# Fitting a nanobody to bacterial adenylate kinase

The starting design is a nanobody modelled against bacterial adenylate kinase.

Target sequence: MLTRVVILGLIGAGKGTQAVRVAEERDIVHISTGDMFRAAATAGTELGLRARGYMERGELVPDQVTIDMLLERISEPDAEGGFILDGFPRTGGQAEALERALAERGLGVDVVTRIEVPQEVLLDRIAKRADLEGRTDDRPEVAAERLRVQRTGIEDVARFYGARGVLVVVDGVGSVDEVAARLSEALDRVSPRVETA

Starting nanobody: QLQLVESGGGLVQPGGSLRLSCEASGFTFRYSSMGWYRQAPGKQRELVAYITTSRRTDYADSVKGRFTISRDNAKNTVYLQMNSLRPEDTAIYYCAKDRDDDGDLGGLYWGKGTPVTVSS

Computed backbone of the complex, before any changes:
């Protein structure tokens, strides 16, 4: 069974929902960088205080701080059986730095799953969500700009892991259950990372 | 359609206990991390406790050891057990959920809040 998974997807693709499903099915822990940063902002850990300092100044948390927090998180007992990482890496540089940090510990990402959804479908989903939930950051013009920025980073991450032979692409169009079945099937087909995915 | 409905707040003496509940609807509860935030008069809203989809919990330093967050996915409910309450815990307490799928740290949906007053 593969133990170290990264999930990729643009806003509206269902990435977080699918990460929860994978974590439950494979008995591994779902690690969201958003949850990790929120914990750090309130818990007062040494790394959390450093991250909070950047956030309070309106600055991006440096990649190395994020990686250090992730390394601490995956060292915890509940992550020993594996994890699915959601929200990081988001750029090629972050992917390279993550792999370098994991390699220093004799680890690596076993598989990267990319949930692909056509942009028009993403925009439609985001627009419907904005209408139902009243969220202004989901407005069509805001959503399109967010997708543009995200897409460049995700393509670079996919290129990095694709060159390493661990990328699996999954069609994200359909119901939550349909996409989960495709993702489960794709993960079942791959072996633990050595030289092929 | 999406709703977060808090209950359980009230007036309590210092050293007392309260249990807050938040019933969720309009989304698939088990796919969301949930949190409790509070806002005292004149202050910014702050995260008090949160619980992930795998039931990992984290707490603000000011409430560690006194407050416990938990969730019941069968009832679509998140709880905050507040023990050893102090006057500085006085605030309106809000249930919150993460935005689905986006990984956006600022993307929270809020309930209407339940007031908690700790005084003699």
């Amino acid at each position: 069974m593969l133990t170290r998974v990264v999930i990729l997807g643009l806003i509206g693709a269902g990435k977080g929902t699918q990460a929860v499903r994978v974590a439950e099915e494979r008995d591994i822990v779902h690690i969201s960088t958003g949850d990790m940063f929120r914990a750090a902002a309130t818990a007062g850990t040494e790394l959390g205080l450093r991250a909070r300092g950047y956030m309070e100044r309106g600055e991006l948390v440096p990649d190395q701080v994020t990686i250090d927090m992730l390394l601490e998180r995956i060292s915890e007992p509940d992550a020993e059986g594996g994890f699915i990482l959601d929200g990081f890496p988001r750029t090629g540089g972050q992917a390279e730095a993550l792999e370098r940090a994991l390699a220093e510990r004799g680890l690596g990402v076993d598989v990267v799953t990319r949930i692909e959804v056509p942009q028009e479908v993403l925009l439609d989903r985001i627009a419907k969500r904005a209408d139902l939930e009243g969220r202004t950051d989901d407005r069509p013009e805001v959503a399109a700009e967010r997708l543009r920025v995200q897409r460049t980073g995700i393509e670079d991450v996919a290129r990095f892991y694709g060159a390493r032979g661990v990328l699996v692409v999954v069609d994200g169009v359909g119901s939550v259950d349909e996409v989960a079945a495709r993702l489960s099937e794709a993960l079942d087909r791959v072996s633990p990372r050595v030289e092929t995915a | 359609q999406l709703q977060l409905v808090e209950s359980g707040g009230g007036l309590v003496q210092p050293g007392g206990s309260l249990r807050l509940s938040c019933e969720a609807s309009g989304f698939t509860f088990r796919y969301s991390s949930m949190g409790w935030y509070r806002q005292a008069p004149g202050k910014q809203r702050e995260l008090v406790a949160y619980i992930t989809t795998s039931r990992r919990t984290d707490y603000a330093d000011s409430v560690k050891g006194r407050f416990t967050i938990s969730r019941d996915n069968a009832k679509n409910t998140v709880y905050l057990q507040m023990n050893s309450l102090r006057p500085e815990d006085t605030a309106i307490y809000y249930c919150a959920k993460d935005r689905d799928d986006d990984g956006d740290l600022g993307g929270l949906y809020w309930g209407k809040g339940t007031p908690v007053t700790v005084s003699s």

Numbering runs sequentially along each chain, with no antibody scheme. All three binding loops meet the target. CDR1 rests Y31 against target T17, V20 and R21. CDR2 lays Y50 along the target helix bearing D35, R38 and A39, and the aspartate-rich CDR3 reaches target R129, R135 and R146. Every structure and binding outcome here comes from computation, not experiment.

Each mutant is built on the best design so far, called the reference, and compared with it.

## 1. Positions 52 and 98

What follows from T to Y at position 52 together with D to F at position 98?

Result: Predicted affinity rises, and this mutant becomes the reference. Binder Y52 touches target A39 as well as D35. Binder D98 pairs with target R38 but lies near the negative D35, whereas F98 rests against R38 without that repulsion. Relieving the charge conflict may help, though neither replacement is tested alone.

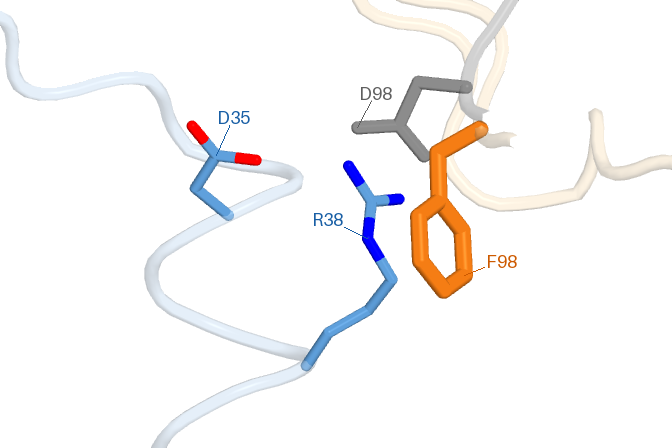
D to F at position 98 beside target D35 and R38, with the old side chain gray, the new one orange and target residues blue. The close-ups each come from a single predicted structure, whose polar contacts are dashed; some don't hold up in repeat predictions, and the text doesn't count them.

## 2. Positions 30 and 99

How does the design respond to R to N at both positions 30 and 99?

Result: Predicted binding is weaker, so the reference stays. The binder loses salt bridges from R30 to target E24 and from R99 to target E133, D137 and D138, although N99 still contacts target R135. The nanobody also shifts, and the cost cannot be assigned to either replacement.

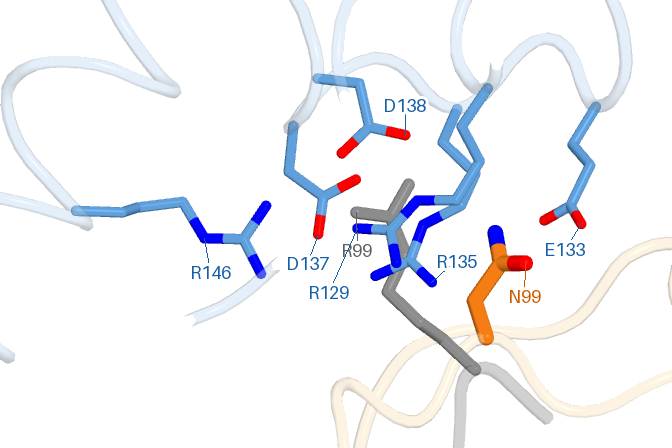
R to N at position 99, with target E133, R135, D137 and D138.

## 3. Position 99

What does R to Y at position 99 do?

Result: The replacement is predicted to be advantageous and is kept. Tyrosine gives up the salt bridges and lies against target E133 and R135. It also removes a positive charge near target R129, R135 and R146, suggesting that repulsion offsets the value of arginine's bridges.

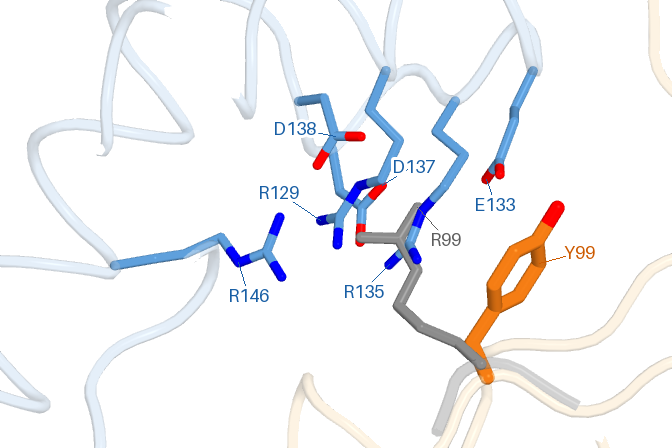
R to Y at position 99 among target R129, E133, R135 and R146.

## 4. Position 56

What happens with R to Y at position 56?

Result: Predicted affinity falls sharply, and the reference is unchanged. Binder R56 forms salt bridges with target E76 and D78, despite lying near target R73. Losing them may matter in this setting, but the mutant cannot be placed reliably enough to tell.

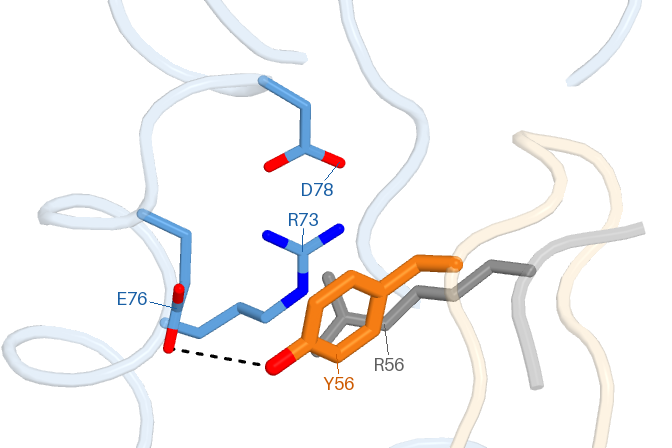
R to Y at position 56 near target R73, E76 and D78.

## 5. Positions 52, 56 and 58

How do Y to T at position 52, R to Y at position 56 and D to A at position 58 fare together?

Result: They are expected to enhance affinity, and all three carry forward. Binder Y56 now nestles against target A39, R73 and E76, hydrogen bonding to E76. Binder T52 and A58 maintain contact with target D35 and A39, respectively. Since Y56 alone is predicted to be very damaging, its effect apparently depends on its neighbours, whose smaller side chains may make room for the ring.

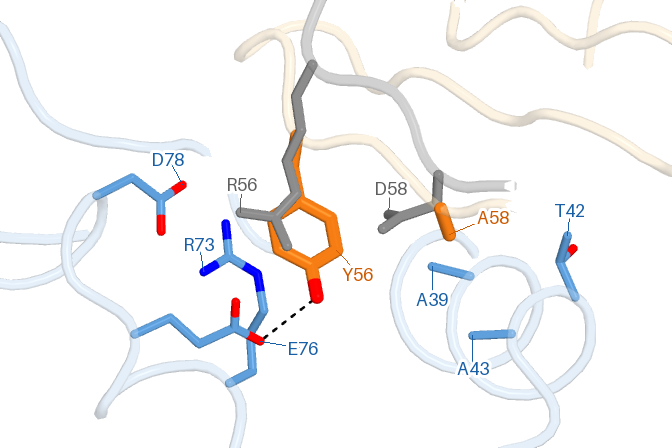
R to Y at position 56 and D to A at position 58, with target A39, R73 and E76.

## 6. Positions 59 and 99

What comes of Y to F at position 59 plus Y to H at position 99?

Result: The pair is predicted to be tolerated, with no clear gain, so the reference stands. Either ring at binder position 59 only grazes target T42 and A43. Binder H99 meets target E133 as tyrosine does, consistent with little change.

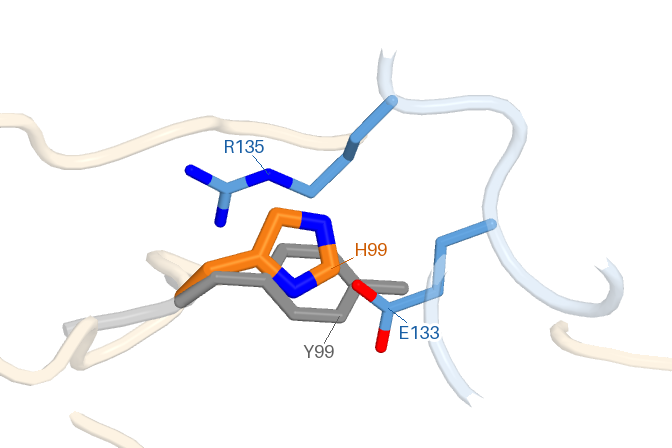
Y to H at position 99 beside target E133 and R135.

## 7. Positions 31 and 54

What is the effect of Y to N at position 31 with S to M at position 54?

Result: Predicted binding is far weaker, and neither is kept. In the reference, Y31 covers target T17, V20 and R21, while binder S54 hydrogen bonds to the backbone of target H30. Losing the ring or adding methionine's bulk could be responsible, but the mutant has no dependable modelled position.

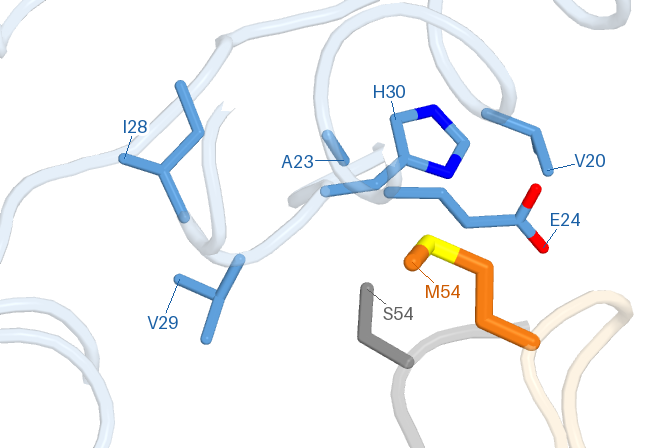
S to M at position 54, with target I28, V29 and H30.

## 8. Positions 99 and 108

Where do Y to D at position 99 and L to P at position 108 lead?

Result: Predicted binding is stronger, making this the new reference. Binder D99 makes a backbone hydrogen bond to target R135, despite sitting near the like-charged E133. Position 108 has no lasting contact before or after. Elsewhere, binder D104 gains a salt bridge to target R146, and the binder's G106 backbone bonds to target R38. The pair may therefore act by reshaping CDR3, perhaps through proline's restricted backbone.

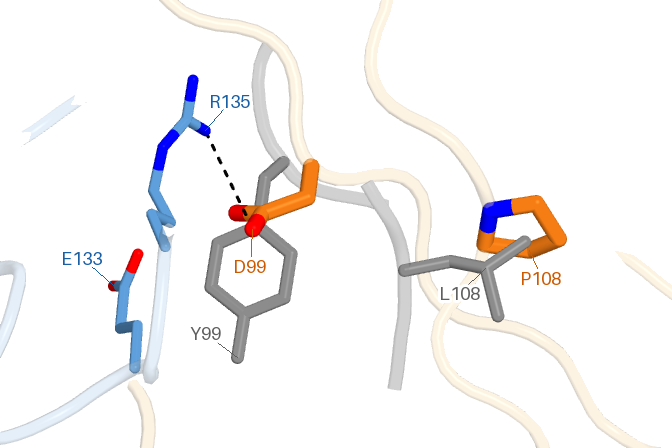
Y to D at position 99 and L to P at position 108, with target E133 and R135.

## 9. Position 102

How does D to H at position 102 fare?

Result: Predicted affinity is about level, and the reference keeps aspartate. Both side chains lean on target I11, suggesting that charge matters little to this contact. The bond from binder G106 to target R38 disappears without evident cost.

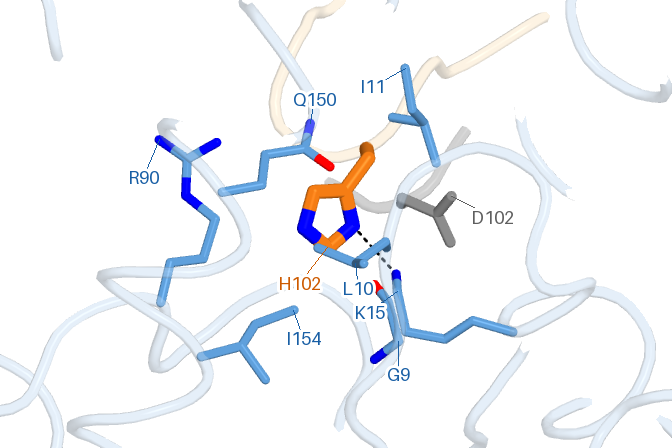
D to H at position 102 near target I11, K15 and R90.

## 10. Position 54

What does S to G at position 54 bring?

Result: Glycine is predicted to be tolerated but is not adopted. The binder loses serine's contacts with target V29 and H30, plus the hydrogen bond from its own T53 to H30. These interactions seem to contribute little overall.

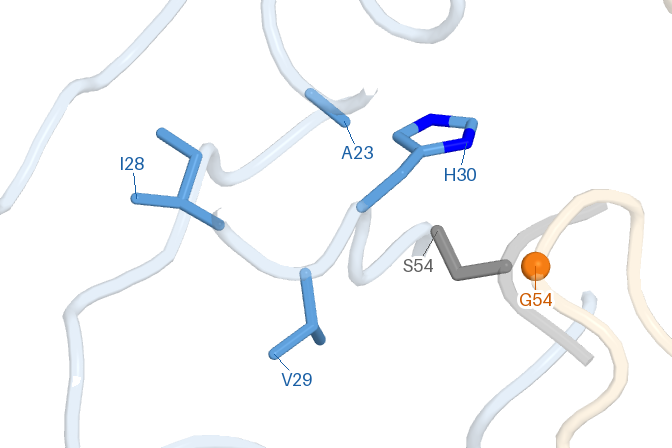
S to G at position 54 beside target V29 and H30.

## 11. Position 58

What follows from A to N at position 58?

Result: It is expected to reduce affinity greatly, so alanine stays. Binder N58 trades contact with target A39 for a hydrogen bond to T42. Meanwhile, binder Y50 loses its hydrogen bonds to target D35 and R38, and binder Y56 leaves A39. The larger, polar side chain probably disturbs both tyrosines.

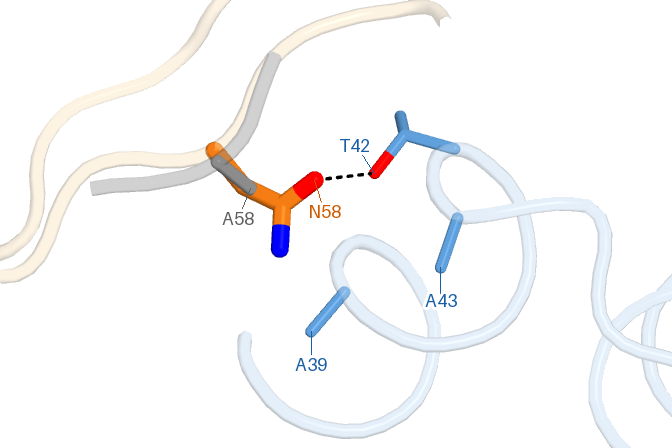
A to N at position 58, with target A39, T42 and A43.

## 12. Position 33

How does the design respond to S to F at position 33?

Result: The replacement is predicted to be severely damaging and is dropped. Binder S33 hydrogen bonds to target D35, which a phenylalanine side chain cannot do. The ring may also crowd the site, though no trustworthy arrangement of this complex emerges.

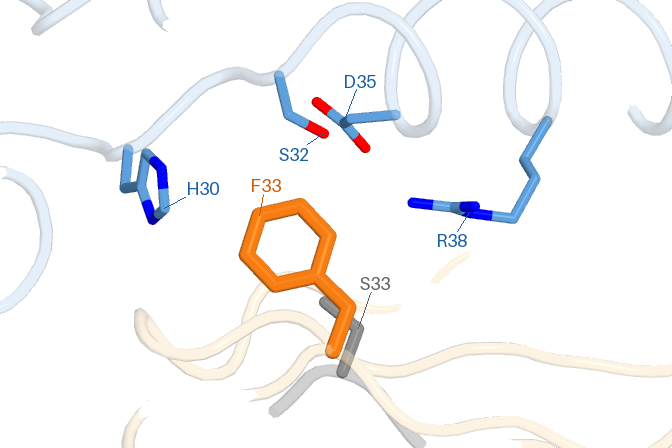
S to F at position 33 near target S32, D35 and R38.

## 13. Positions 31 and 50

What happens with Y to F at position 31 and Y to L at position 50?

Result: Predicted binding is much the same, and the reference remains. Binder F31 preserves the contacts with target T17, V20 and R21. Binder L50 still meets target R38 and A39 but lacks tyrosine's hydrogen bonds. Nonpolar contact may count for more than either hydroxyl.

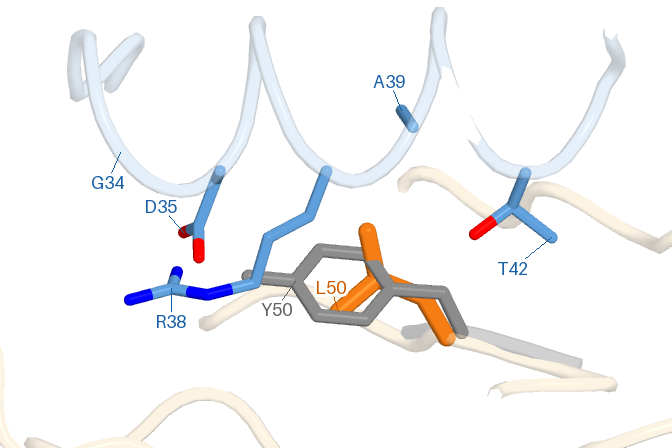
Y to L at position 50 against target D35, R38 and A39.

## 14. Positions 30, 50 and 104

What comes of R to T at position 30, Y to N at position 50 and D to G at position 104?

Result: Predicted affinity falls, and none is kept. Salt bridges from binder R30 and D104 to target E24 and R146 vanish, and binder N50 only brushes target D35 and R38. New contacts, including binder D102 with target R90, apparently do not compensate. The three effects cannot be separated.

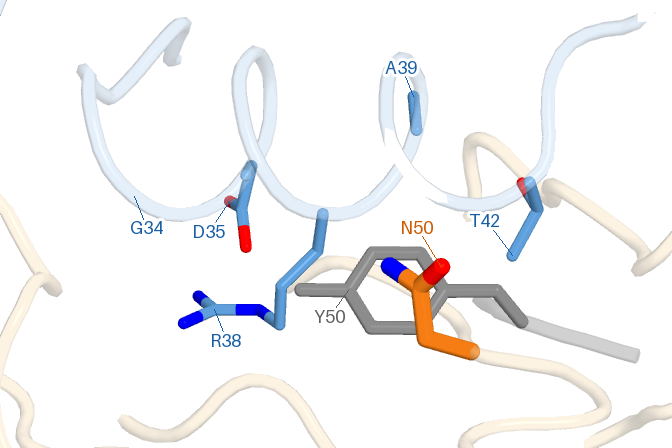
Y to N at position 50, with target D35, R38 and A39.

## 15. Positions 30, 50 and 56

How do R to V at position 30, Y to I at position 50 and Y to N at position 56 fare?

Result: Predicted binding is much weaker, leaving the reference in place. Binder V30 cannot pair with target E24, and binder I50 stays against the helix without hydrogen bonds. Binder N56 bonds to target R73 and D78 but lacks the ring's broad contact. Binder L105 also leaves target G34 and F37, so several losses may add up.

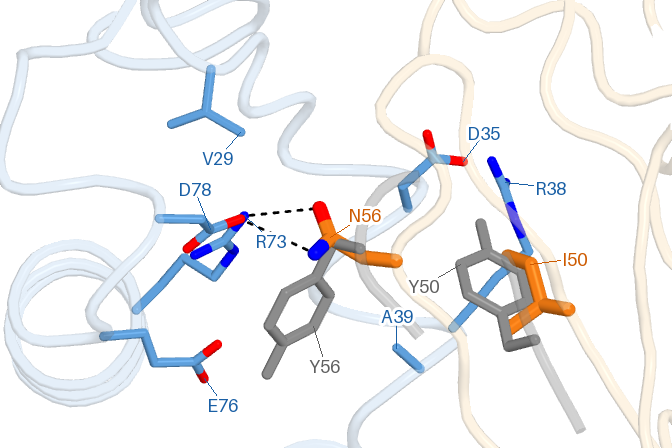
Y to I at position 50 and Y to N at position 56, with target D35, A39, R73 and D78.

## What does this target want from a binder?

The best design is mutant 8, with a confidently modelled interface and far stronger predicted binding than the start. It differs from the start by Y56, A58, F98, D99 and P108.

Final nanobody: QLQLVESGGGLVQPGGSLRLSCEASGFTFRYSSMGWYRQAPGKQRELVAYITTSRYTAYADSVKGRFTISRDNAKNTVYLQMNSLRPEDTAIYYCAKFDDDDGDLGGPYWGKGTPVTVSS

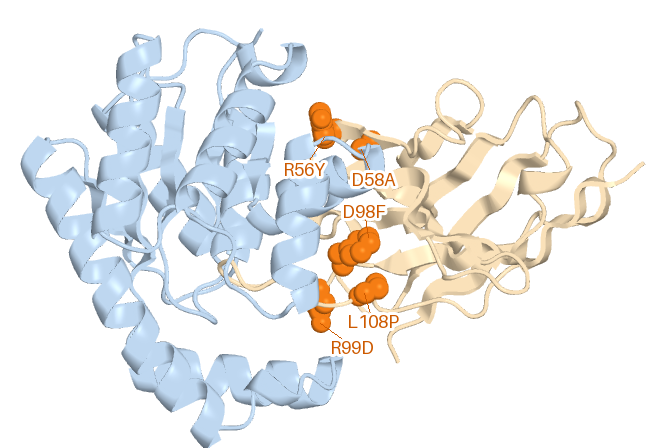
The final complex, with the target pale blue, the binder pale orange and side chains that differ from the start as orange spheres.

Around the target helix bearing D35, R38 and A39, the predictions favor large binder side chains interspersed with small ones. These are tyrosine or leucine at 50, phenylalanine at 98, serine at 33, and tyrosine at 56 when accompanied by T52 and A58. They also favor an aromatic ring at binder position 31 and possibly R30 opposite target E24, although neither position is changed alone.

In CDR3, the predictions favor an acidic loop, with binder D101 and D104 facing target R129 and R146. Position 99 suits tyrosine, histidine or, alongside P108, aspartate. Binder positions 54 and 102 accept glycine and histidine, respectively.

The predictions argue against arginine at 99, phenylalanine at 33 and asparagine at 58, and against combinations that trade the tyrosine at 31, 50 or 56 for asparagine.